Side-chain substitutions in a minibinder against a DUF2505 family protein

The starting design is an 84-residue helical minibinder, modelled against a DUF2505 family protein from Myxococcota.

Target sequence: MASTRITQRFPCDEETFWRVIFFAEDFNRRLFLEHLKFDGWELTRYEENDDAIERTIAVKPVTGPLPGPIKKLVGNNLGYTEKGRYDKKTGRYRFTIIPNTLPEKVDISGEIHLEVPAEGQVDRVLELDVNCKVFGVGKLVEKRIIEDTKKSYDDSYGRMKDELAAQ

Starting design: SISKKSAKKIEKIIKKYEKKLLKLDKDMLKMIDTFVKMLKNGESLEKLSDVLAVMILKAIGGKSGNKDAMEFFEEVVEELEKNN

The binder's helix 3 lies along a largely nonpolar target surface that includes L66, I70, L73, V74, L78 and V141, while its E46 and D50 form salt bridges with target K105. On one flank, helix 2 covers target F135, G136, V137 and L140; on the other, helix 4 meets target P67, P69 and I70. Nothing here is measured in a laboratory: the structures are computed, and each effect is judged from the predicted interface.

1. In the I56L variant, the binder's predicted hold on the target is weaker than the starting design's. I56, in helix 3, rests against target I70 and V74, whereas the variant cannot be placed reliably. Leucine has the same size but branches farther from the backbone, which suggests that shape matters here.

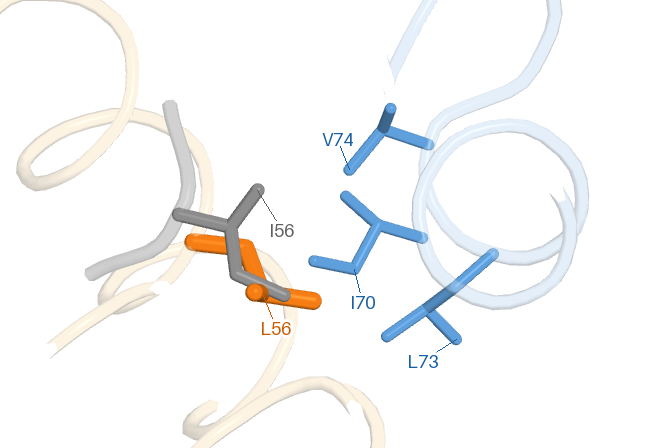
I56L near target I70, L73 and V74, with the old side chain gray, the new one orange and target residues blue. These views use one predicted model apiece and draw its polar contacts as dashes; only those that persist from model to model count as bonds in the text.

2. The E74R variant is predicted to lose affinity. E74, in helix 4, lies against target P67 and I70. Arginine lengthens the side chain and reverses its charge, but the variant's position is too uncertain to show which change matters.

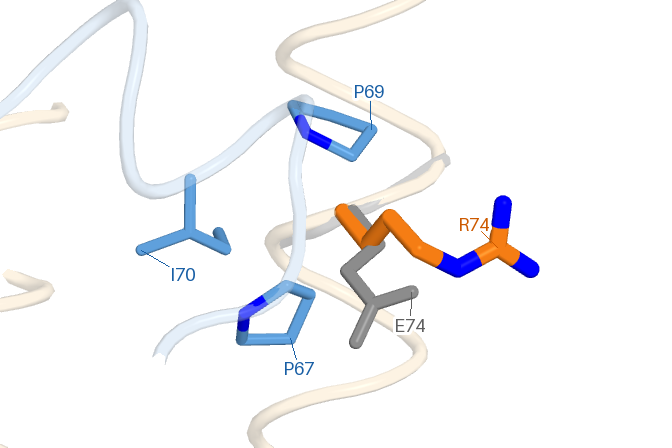
E74R, laid onto the earlier design's pose, near target P67, P69 and I70.

3. Consider G62V, K63F and M70L together. Relative to the best design so far, predicted affinity is greatly raised, and all three are carried forward. In helix 3, G62 grazes target R144, while V62, K63 and F63 make no lasting target contact. In helix 4, L70 only brushes target I70, which M70 met fully. These contacts do not explain the gain. Replacing a flexible glycine and adding nonpolar bulk may steady the binder, but no single substitution can be credited.

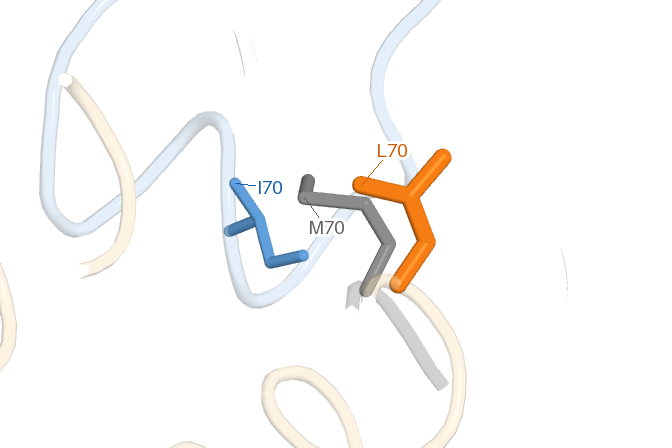
M70L beside target I70.

4. When K47I, L52A and I60A are modelled together, the complex is strongly destabilized. Before substitution, these helix 3 residues meet target F135 (K47), L73 (L52), and T63, L66 and L78 (I60); afterwards no dependable arrangement emerges. The alanines plausibly remove useful nonpolar surface, though their effects cannot be separated from that of K47I.

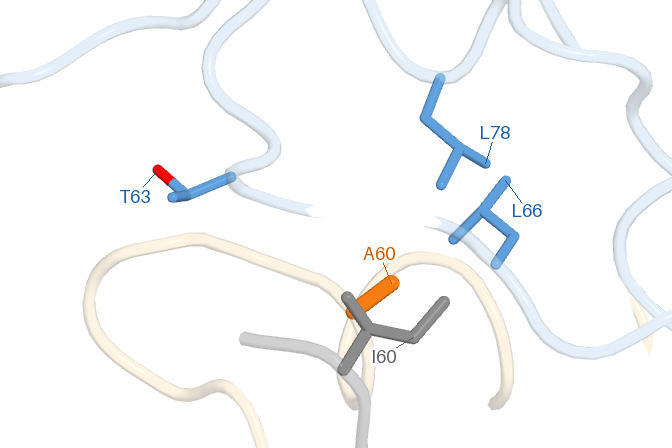
I60A near target T63, L66 and L78.

5. The variant with M31F, D50M and I60F is predicted to be a far worse binder than the best design so far. M31, in helix 2, touches target V137 and L140, and D50 touches target L102 while pairing with K105. The new contacts are uncertain, but methionine cannot keep that salt bridge, and rigid rings may fit poorly in place of M31 and I60.

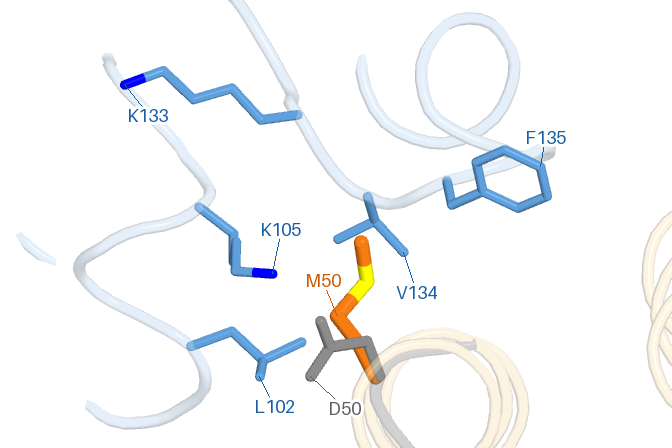
D50M, laid onto the earlier design's pose, near target L102, K105, K133, V134 and F135.

6. The binder with M28F should bind less avidly than the best design so far, according to the prediction. Neither side chain at this helix 2 position stays in touch with the target, so any effect is presumably indirect, perhaps through the binder's own packing.

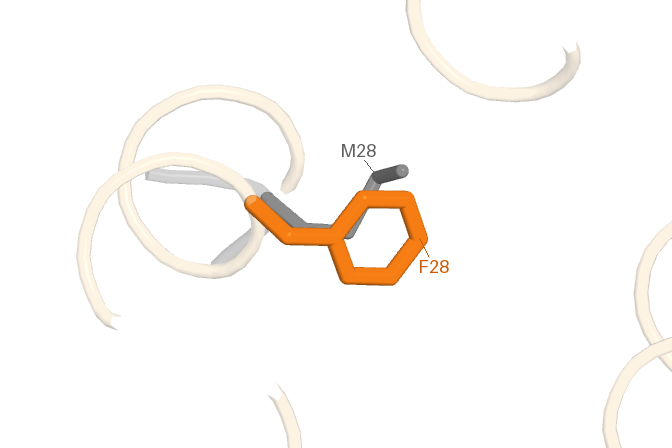
M28F, with no target residue close enough to draw.

7. In the variant with V51I, L52D and I56F, the predicted hold on the target is much weaker. The original helix 3 residues meet target V137, L73, and the I70 and V74 pair, respectively; the variant has no trustworthy placement. Aspartate brings charge to a nonpolar contact and the other two add bulk, any of which could contribute.

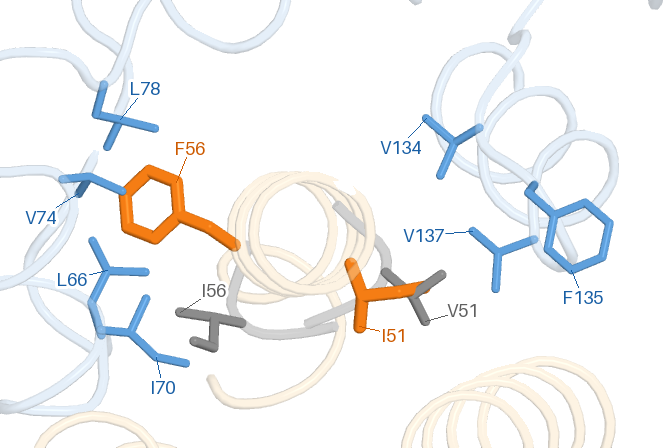
I56F and V51I near target L66, I70, V74, L78, V134, F135 and V137.

8. The L52W variant loses a great deal of predicted affinity. L52 lies against target L73, and with tryptophan the binding arrangement becomes uncertain. The large ring system may not fit where a medium aliphatic side chain does.

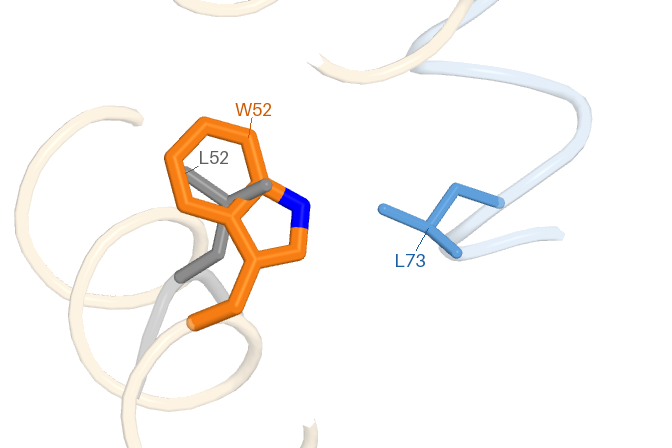
L52W beside target L73.

9. Consider D50N, I56V and L57K, all in helix 3. Predicted affinity is sharply lowered, and the new contacts cannot be established. Asparagine gives up the charge that pairs with target K105, valine shortens the reach toward target I70 and V74, and lysine brings charge where L57 meets target V74, L78 and T101. Each is a possible cause.

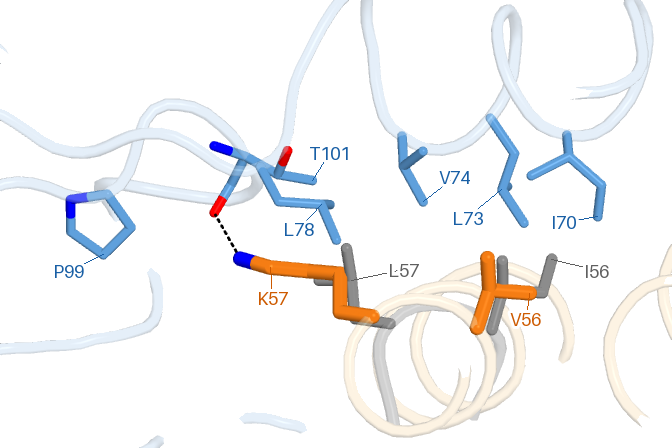
L57K and I56V near target I70, L73, V74, L78, P99 and T101.

10. When M38I, I60L and E74W are modelled together, the complex is greatly destabilized. M38, in helix 2, touches target F135; I60 meets target T63, L66 and L78; and E74 by now lies against target P67, P69 and I70. The variant cannot be positioned with confidence. Altered branching or the added ring may disturb these fits.

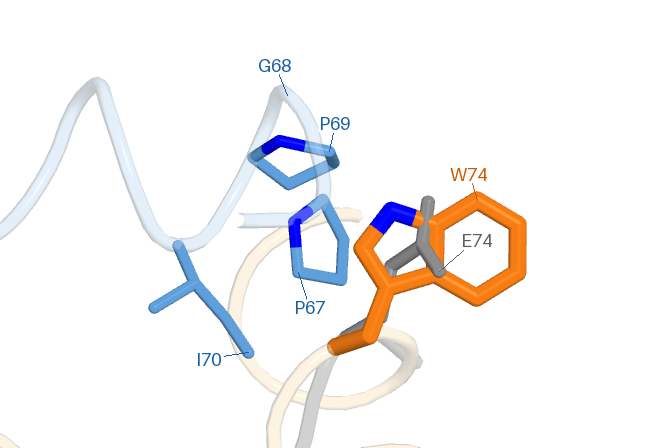
E74W near target P67, G68, P69 and I70.

11. The I56L variant, now built on the design from step 3, is predicted to be a far worse binder than that design. The contacts of I56 with target I70 and V74 again give way to an uncertain placement. A loss in both backgrounds strengthens the inference that isoleucine's shape suits this site.

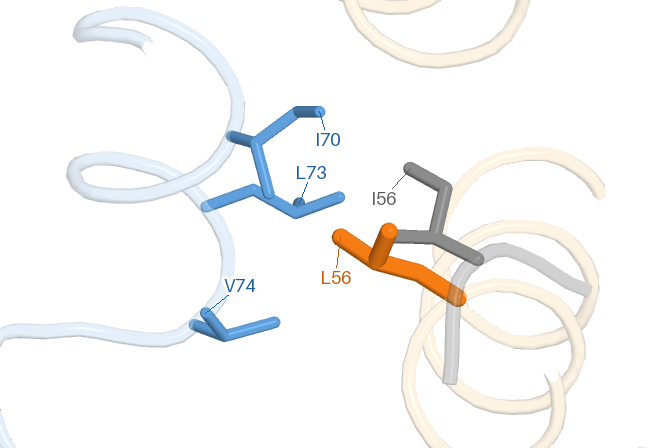
I56L near target I70, L73 and V74.

12. The binder with F73V is expected to bind far less avidly than the best design so far. F73, in helix 4, only grazes target I70, yet the variant has no reliable position. So slight a contact hardly explains the loss; the ring may instead support the binder's fold.

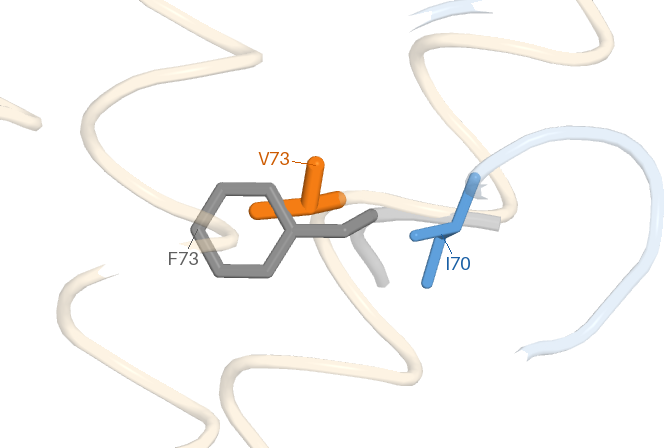
F73V beside target I70.

13. In the variant with D50L, A53L and G61R, the predicted hold is much weaker. Within helix 3, D50 pairs with target K105, A53 touches target L73, and G61 has no regular partner. The variant's contacts are unresolved. Leucine cannot preserve the salt bridge, but crowding at either other position could also be responsible.

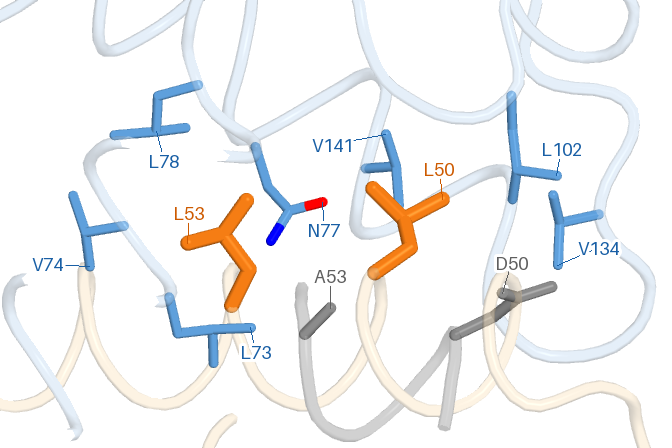
D50L and A53L near target L73, V74, N77, L78, L102, V134 and V141.

14. The A53I variant gains a great deal of predicted affinity and becomes the best design so far. Alanine reaches only target L73, whereas isoleucine also meets V74 and L102, apparently filling a nonpolar space. Elsewhere, binder D27 gains contact with target L140 and binder F63 with target L66, while binder I60 leaves target L78. Leucine at position 53 came with two other substitutions in step 13, so its own merit is unknown.

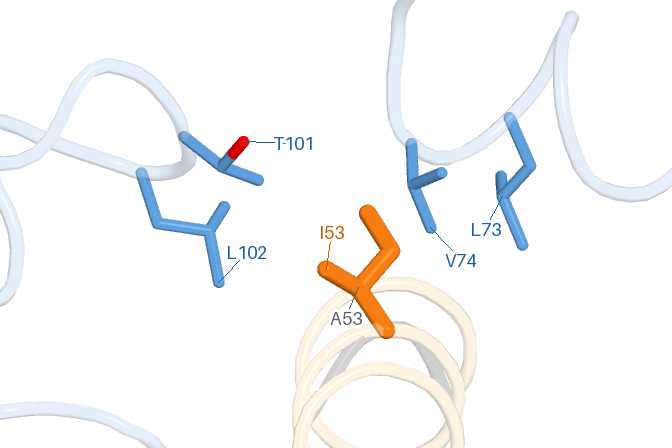
A53I near target L73, V74, T101 and L102.

15. Consider K26E, in helix 2. Relative to the best design so far, predicted affinity is lowered. Neither side chain keeps contact with the target, and binder I56 even picks up target I70. The contacts do not explain the loss, though reversing a charge could act at a distance.

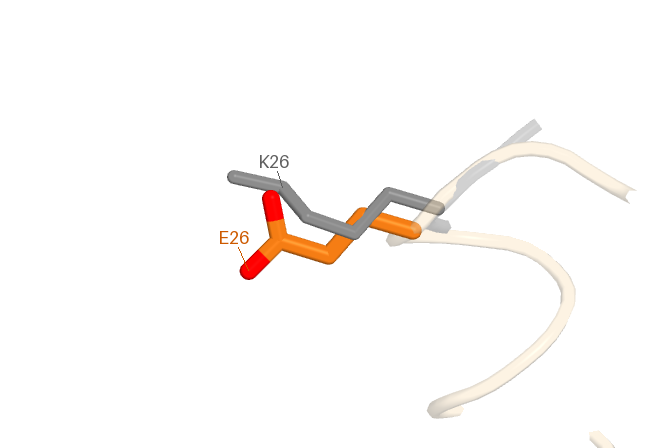
K26E, with no target residue close enough to draw.

16. When L57M is modelled, the complex is strongly destabilized. L57 now touches only target T101, and methionine adds L78. Binder V54 and E74 also gain target V137 and P69, respectively, but binder D27 loses target L140 and binder F63 loses target L66 and I70. The longer side chain may shift the binder's seating at a net cost.

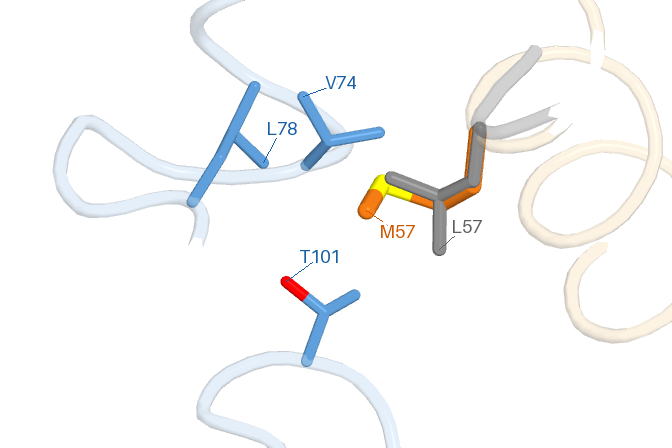
L57M near target V74, L78 and T101.

17. The Y17F variant is predicted to be a far worse binder than the best design so far. Neither ring at this helix 1 position maintains target contact. Even so, binder F63 loses target L66 and I70 and binder L70 loses target P67, while binder I56 and E74 gain target I70 and P69, respectively. The missing hydroxyl may matter for how the binder's helices are held together.

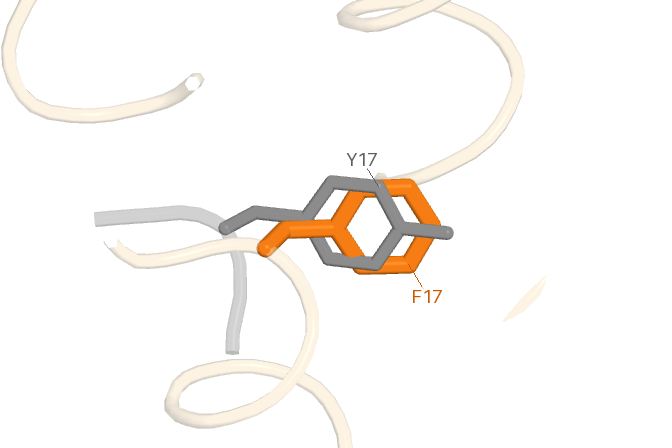
Y17F, with no target residue close enough to draw.

The overall best design comes from step 14 and carries A53I, G62V, K63F and M70L. Its interface is modelled with confidence, and it is predicted to bind far better than the starting design.

Final design: SISKKSAKKIEKIIKKYEKKLLKLDKDMLKMIDTFVKMLKNGESLEKLSDVLIVMILKAIGVFSGNKDALEFFEEVVEELEKNN

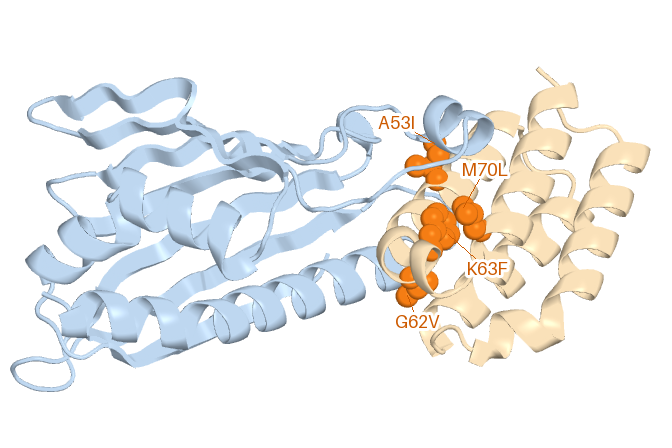
The whole final complex, with the target pale blue, the binder pale orange and side chains that differ from the start as orange spheres.

Against this target, the predictions favor a closely fitted nonpolar face on helix 3. The clearest preferences are isoleucine over alanine at binder position 53, against target L73, V74 and L102; isoleucine over leucine at 56; leucine over tryptophan at 52; and leucine over methionine at 57. Binder V51, V54, I60 and F63 extend this face, although none is tested alone.

On the flanks, the favored model places binder M31, T34 and M38 over the target stretch from F135 to L140, and binder L70, E74, V77 and E78 around target P67 and P69. Acidic side chains supply salt bridges, binder E46 and D50 to target K105 and binder D27 to target K143, though D50 is only ever replaced alongside other residues.

The predictions disfavor arginine at binder position 74, and combinations that add charge to the nonpolar face or trim it to alanine. They also favor keeping binder Y17, K26, M28 and F73, which make little or no target contact but may help to present the surface that does.